# Side-chain replacements in a minibinder against CTLA-4

The target was cytotoxic T-lymphocyte protein 4 (CTLA-4): MKAMHVAQPAVVLASSRGIASFVCEYASPGKATEVRVTVLRQADSQVTEVCAATYMMGNELTFLDDSICTGTSSGNQVNLTIQGLRAMDTGLYICKVELMYPPPYYLGIGNGTQIYVIDPEPSPDSDLVPR

The starting binder had 94 residues: MSAEEKRRRIRLDQERIRRRRERLSDEEIMEWFRRVFERFRRERGAEGATMKISVDEGGAIIITFNTPEYAARFRDFLEEFVEEEMEREARRRQ

In silico complex, binder last:
Amino acid sequence: MKAMHVAQPAVVLASSRGIASFVCEYASPGKATEVRVTVLRQADSQVTEVCAATYMMGNELTFLDDSICTGTSSGNQVNLTIQGLRAMDTGLYICKVELMYPPPYYLGIGNGTQIYVIDPEPSPDSDLVPR
Amino acid sequence: MSAEEKRRRIRLDQERIRRRRERLSDEEIMEWFRRVFERFRRERGAEGATMKISVDEGGAIIITFNTPEYAARFRDFLEEFVEEEMEREARRRQ
């Protein structure tokens, strides 16, 4: 296993629709033809997997059917979009990139993007509505 | 602080950011981030930091830095600054 750098933005303020996008850029030392991307969320000292996809260069990224993530790739960049975010999903989102083929195997873990998510609820009057 | 109280505070922080965002245009929010950044540079000795701020097609605001260290330090500073704003707003409501 060899290490590589992964860059991602510092902060993203999600849109009013609960959508956040960010780019993960990895410093590949060569040509990778098979790449795995995993998005992790760290909050309250816990780390959970948000989504993951494996793709061949030149092909579209495909996440599992029930994933809240979509993505596209271009060169050494992966543009990830996460949908359906609510305020409770606020946290540090970490991009993990693995170069699966050809050998050697490379692993990169970004420093994380803090995503702030704001529920679309309007005024203080809505605080009286059951959640 | 318990985990439940911490999560409640996070939700309250998010509500205050939402109220600010609803009152301000994207340009006004970006200007607010730039003002916070200038305070960060001055107060935390981060004169070498550069910040880029943009709005993507979906309306999300994206903030990047020239180094990951400055990015992490700014995230910490931003959280402290938001807490101070909430305390100031609470006093005004009294």

Every structure and binding outcome described here was computed rather than measured.

The site centred on target strand A10–A14, which paired backbone to backbone with binder strand 2 through I61 and I63. Binder helix 1 lay against target L13, A87, I118 and P122, while helix 3 covered target A10, L92, Q114 and Y116. Each candidate was made from and compared with the parent sequence, meaning the best design up to that point.

## 1. R11K+R75I

R11K+R75I probably left the binder holding the target less tightly, according to the prediction. Binder R11, in helix 1, had no stable contact, whereas R75, in helix 3, lay against target A10, L92 and Q114 and hydrogen-bonded to the G112 backbone. The candidate could not be placed reliably. Isoleucine cannot supply that bond, a plausible cost, although R75I was not tested alone.

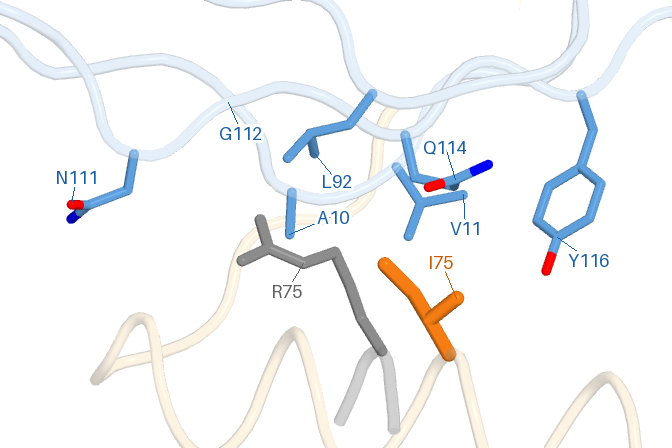
R75I is shown near target A10, L92, G112 and Q114, with the old side chain gray, the new one orange and target residues blue. Only one of the repeated predictions is pictured each time, with dashes for its possible hydrogen bonds; some don't hold up in repeat predictions, and the text doesn't count them.

## 2. I17M+G58D

The predicted affinity of I17M+G58D seemed higher than that of the parent sequence. In helix 1, binder I17 had rested on target I118, while M17 made no consistent contact in this model. Binder loop residue G58 had only grazed target S15, but D58 lay against target I19. This added packing may explain the gain, though the replacements were not separated. Both were carried forward.

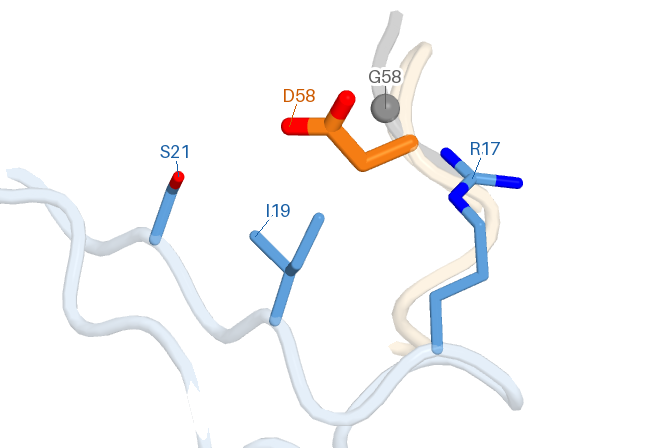
G58D is shown with target R17, I19 and S21.

## 3. D58E+I63Y

The main result for D58E+I63Y was a greatly weakened predicted interaction. D58E lengthened the loop side chain that met target I19. I63Y put an aromatic ring into strand 2, where binder I63 had packed against target V11 and shared backbone hydrogen bonds with A10 and V11. No dependable bound arrangement emerged, and this pair alone could not show which replacement was responsible.

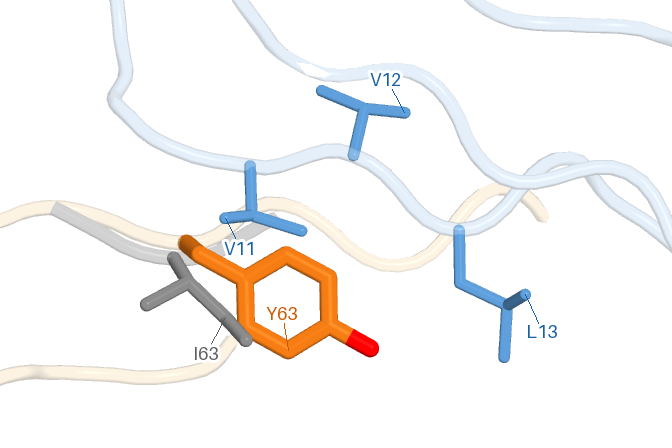
I63Y is overlaid on the parent's pose beside target V11, V12 and L13.

## 4. I63Y

On its own, I63Y was predicted to leave the binder attached far less tightly, again without a reliable placement. It therefore sufficed for a large loss without D58E. Isoleucine is β-branched and suits a strand, and the bulkier tyrosine presumably could not fit against target V11 while preserving the backbone pairing.

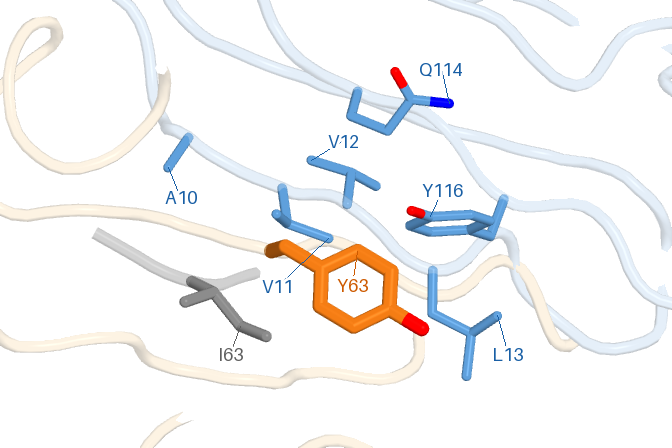
I63Y is overlaid on the parent's pose among target A10–L13, Q114 and Y116.

## 5. G59N+I62V

For G59N+I62V, computed affinity appeared far below that of the parent sequence. In binder strand 2, G59 had brushed target S15, and I62 had covered target P9 and V12. The candidate's position was too uncertain to assign new contacts. Valine offers less hydrophobic surface, and asparagine allows less backbone freedom than glycine, so either could have disturbed the strand.

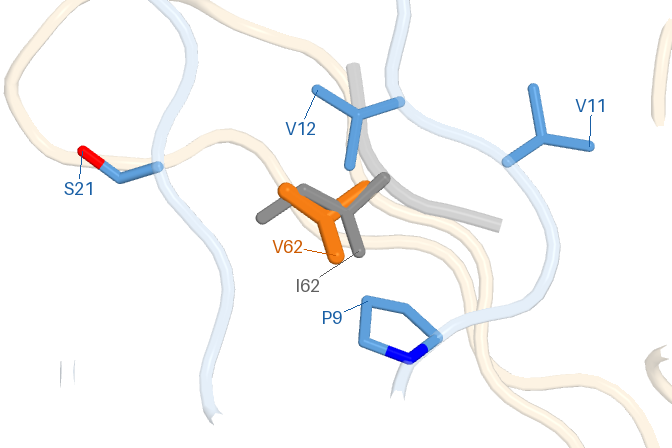
I62V is shown with target P9, V11, V12 and S21.

## 6. R75G+E79Q

The net effect of R75G+E79Q was to weaken the modelled interaction. Binder R75 had contacted target A10, L92 and Q114 and hydrogen-bonded to the backbone of N111 and G112, and glycine kept none of this. A turn along helix 3, Q79 formed a hydrogen bond to target Y116, which E79 had only skimmed. Binder A60 and L78 also gained packing on target S15 and V11, respectively, but these additions apparently did not offset the missing arginine.

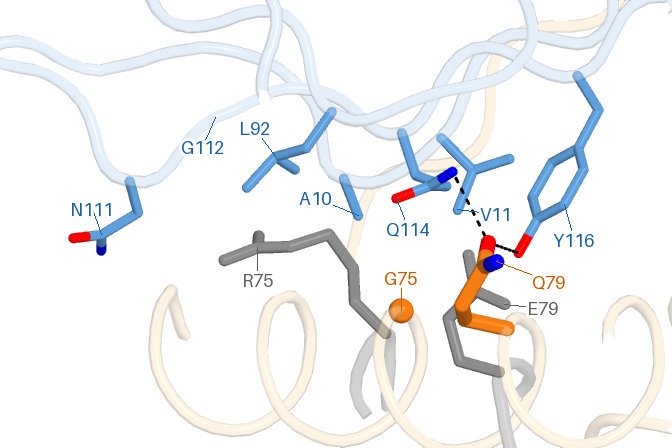
R75G+E79Q is shown near target A10, L92, N111, G112, Q114 and Y116.

## 7. I63V+F65Y

I63V+F65Y probably made binding much looser, judging by the prediction, which gave no trustworthy placement. Valine shortened the strand 2 side chain over target V11, while tyrosine added a hydroxyl to the binder ring that had rested on target A10. Lost packing and burial of a polar group were both possible causes.

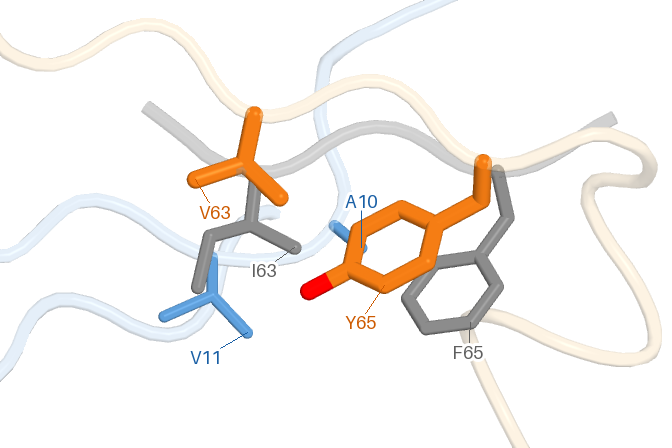
I63V+F65Y is overlaid on the parent's pose beside target A10 and V11.

## 8. T64L+F65W

The T64L+F65W candidate appeared to have a far lower predicted affinity than the parent sequence. In strand 2, binder T64 had sat against target P9, and F65 against target A10. Both side chains grew, and the complex was no longer well defined. Crowding at this end of the paired strands was a reasonable inference, but could not be assigned to either replacement.

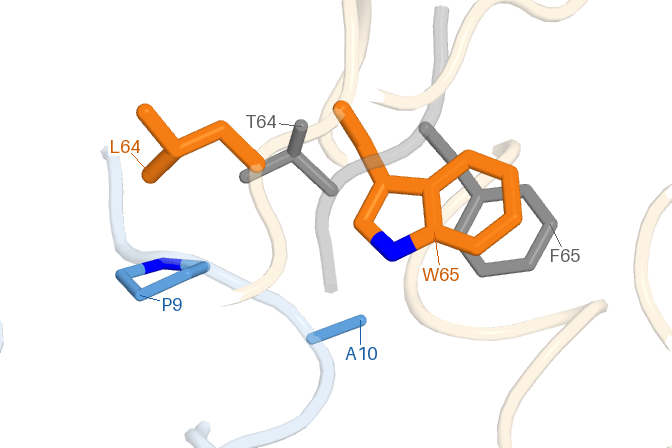
T64L+F65W is shown with target P9 and A10.

## 9. R19A+F65L

The key point about R19A+F65L was that it greatly strengthened the predicted interaction. Binder position 19, in helix 1, had no lasting target contact before or after. In strand 2, L65 touched target A10 more lightly than F65 had, and elsewhere binder K6 came to rest on target D44. These contacts did not readily explain so large a gain. A smaller residue at 65 may have let the strand settle, or alanine may have favored the helix. Both replacements entered the parent sequence.

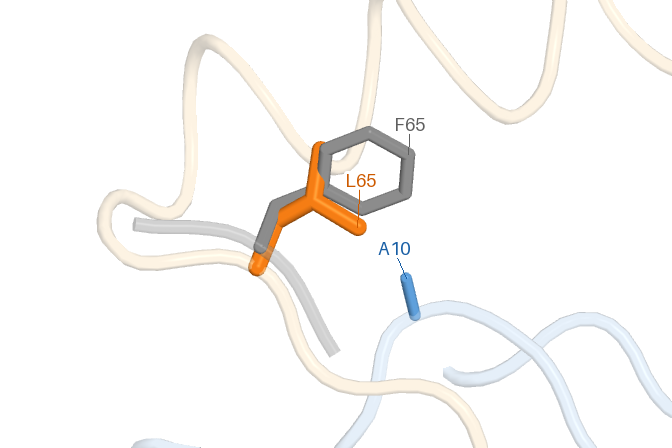
F65L is shown with target A10.

## 10. Q14L+L78I

Q14L+L78I was expected to leave the binder much less tightly bound. In helix 1, binder Q14 had contacted target A87 and hydrogen-bonded to D119, whereas the nonpolar L14 lay against target Y116. In helix 3, L78 had packed against target V11 and Y116, which I78 hardly reached. The binder shifted, and its K6, M17 and R21 lost their respective contacts with target D44, I118 and L13. Loss of a polar anchor or β-branching in the helix could have caused the movement.

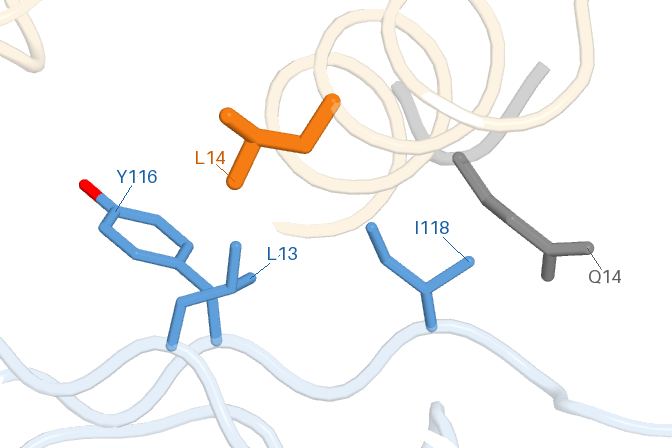
Q14L is shown with target L13, Y116 and I118, with the old binder overlaid on the new pose.

## 11. R75G+E79D

Modelled affinity for R75G+E79D seemed lower than for the parent sequence. Binder G75 only brushed target V11, Q114 and Y116, giving up arginine's packing and its bonds to the N111 and G112 backbone. D79 kept the hydrogen bond that E79 now made to target Y116 and added one through its backbone. Binder R18 also reached target E121, and P68 gained a backbone hydrogen bond to target N111. As in candidate 6, new contacts appeared unable to compensate for removing R75.

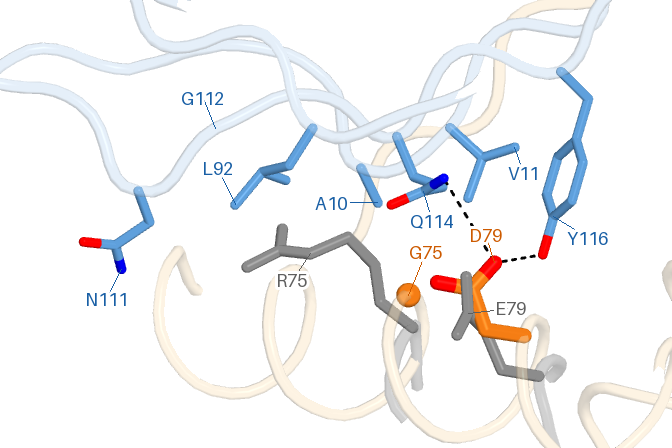
R75G+E79D is shown near target V11, N111, G112, Q114 and Y116.

## 12. A71V+R75F

The central finding for A71V+R75F was a much weaker computed interaction, with no credible bound position. Both parent residues, in helix 3, had contacted target A10. Valine added bulk there, while phenylalanine retained a large side chain without arginine's hydrogen-bond donors. With the earlier replacements at 75, this suggested that bulk alone could not stand in for arginine, although A71V may have contributed.

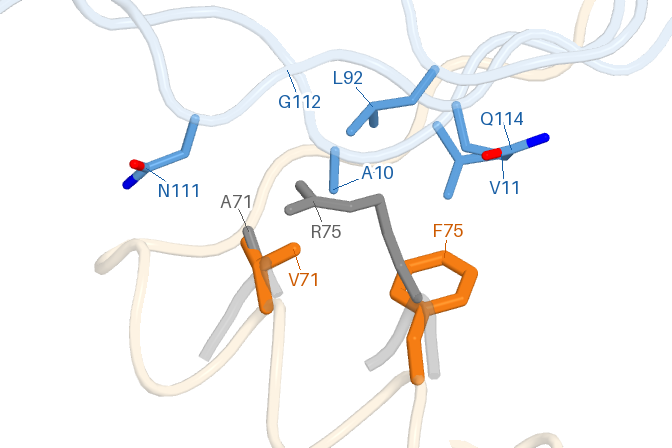
A71V+R75F is overlaid on the parent's pose near target A10, L92, N111, G112 and Q114.

## 13. R21K+I63M

R21K+I63M probably loosened binding greatly, as modelled. Binder R21, in helix 1, had lain across target L13 and I118, and I63 had held the paired strand at target A10 and V11. New contacts could not be assigned with confidence. Lysine lacks arginine's flat guanidinium group and methionine lacks isoleucine's branch, so conserving charge and hydrophobicity may not have conserved the fit.

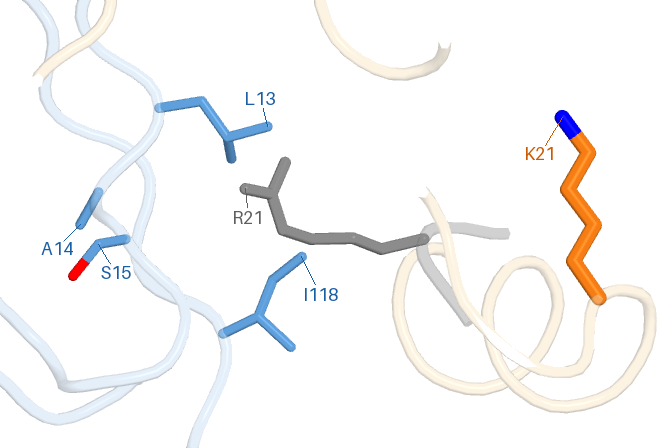
R21K is overlaid on the parent's pose beside target L13, A14, S15 and I118.

## 14. P68H

The P68H candidate's predicted affinity appeared lower than that of the parent sequence. In helix 3, histidine packed against target N111, which proline had only just met. Binder E22 gained a hydrogen bond to the target E121 backbone, while K6 lost contact with target D44. The contacts gave no clear explanation, but proline's rigidity may have helped set the helix.

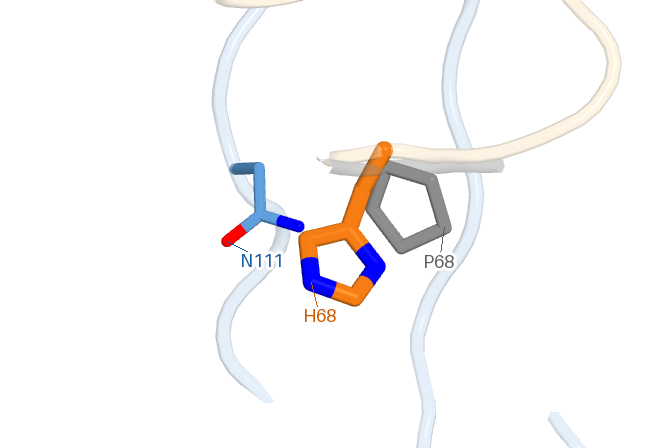
P68H is shown with target N111.

## 15. E22N

The notable feature of E22N was that it left the predicted interaction about the same. Binder E22, in helix 1, had sat near the like-charged target E121, and asparagine formed a hydrogen bond to it instead. This apparently favorable exchange may have counted for little at the interface edge, where water screens charges. It was not carried forward.

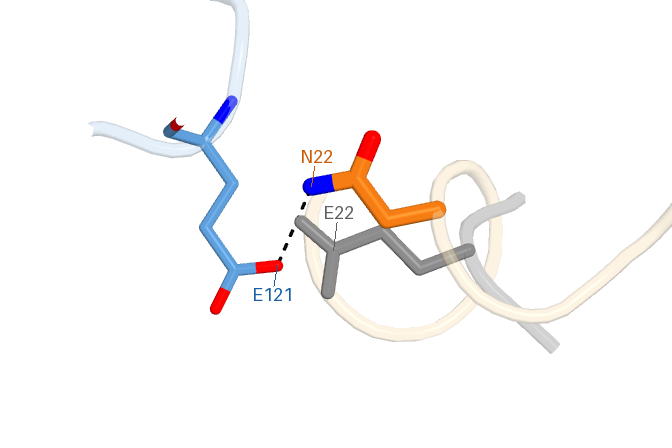
E22N is shown with target E121.

## 16. I29V+A71I

I29V+A71I was predicted to leave the target held far less tightly. Binder position 29, in helix 2, stayed in marginal contact with target L13, and I71 met target A10 as A71 had. Binder K6 lost its contact with target D44. These modest differences did not account for the large loss, though a branched side chain at 71 may have crowded helix 3 against the target, consistent with candidate 12.

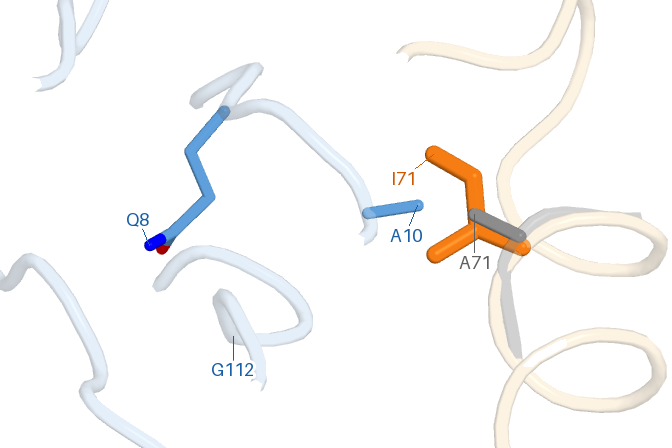
A71I is shown with target Q8, A10 and G112.

## 17. D13F

With D13F, computed affinity appeared far higher than that of the parent sequence. Binder D13, in helix 1, had made no persistent contact, whereas F13 packed against target Y116. Binder R7 gained a salt bridge to target D44, and Q14 gained hydrogen bonds to target T90 and the A87 backbone. Packing of binder K6, Q14 and R21 on target D44, A87 and I118, respectively, was lost. The new ring plausibly buried the tyrosine's surface and reseated the helix. D13F was retained.

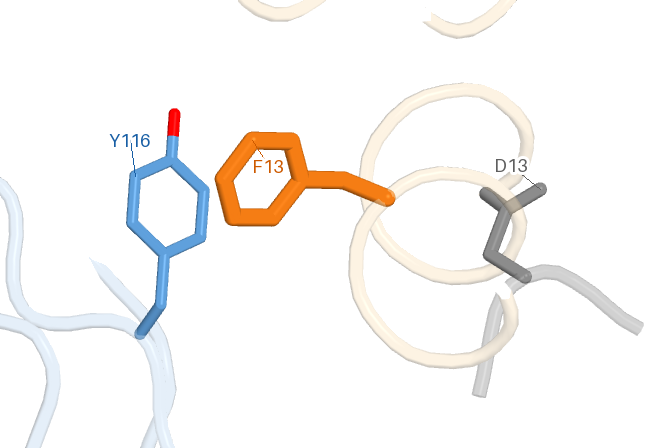
D13F is shown with target Y116, with the old binder overlaid on the new pose.

## Final design and interface preferences

Candidate 17, carrying D13F+I17M+R19A+G58D+F65L, was the best overall, with a confidently modelled interface and far better predicted binding than the start.

Its sequence was: MSAEEKRRRIRLFQERMRARRERLSDEEIMEWFRRVFERFRRERGAEGATMKISVDEDGAIIITLNTPEYAARFRDFLEEFVEEEMEREARRRQ

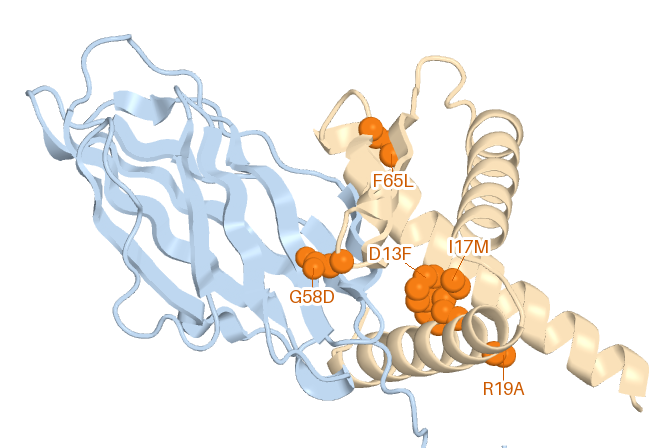
The final complex is shown with the target pale blue, the binder pale orange and side chains that differ from the start as orange spheres.

The predictions favored a binder strand paired with target A10–L13, with I61, I62 and I63 supplying branched hydrophobic side chains. Tyrosine at 63 was disfavored on its own. Leucine at 65 and aspartate at 58, the latter against target I19, each belonged to a favorable pair.

In helix 1, the clearest preference was for phenylalanine at 13, facing target Y116. Beside it, the polar Q14 hydrogen-bonded to target T90 and the backbone of A87 and V117. The long side chains of M17 and R18 covered target I118, and R21 bonded to the target A14 backbone. In helix 3, the models favored a small residue at 71 over target A10, proline at 68, and arginine at 75 to combine packing with bonds to the target backbone. Binder E79 supplied a hydrogen bond to target Y116.

On evidence drawn mostly from paired replacements, the predictions argued against enlarging binder positions 63–65 or 71, trimming the strand isoleucines, or giving up the hydrogen-bonding side chains at 14 and 75.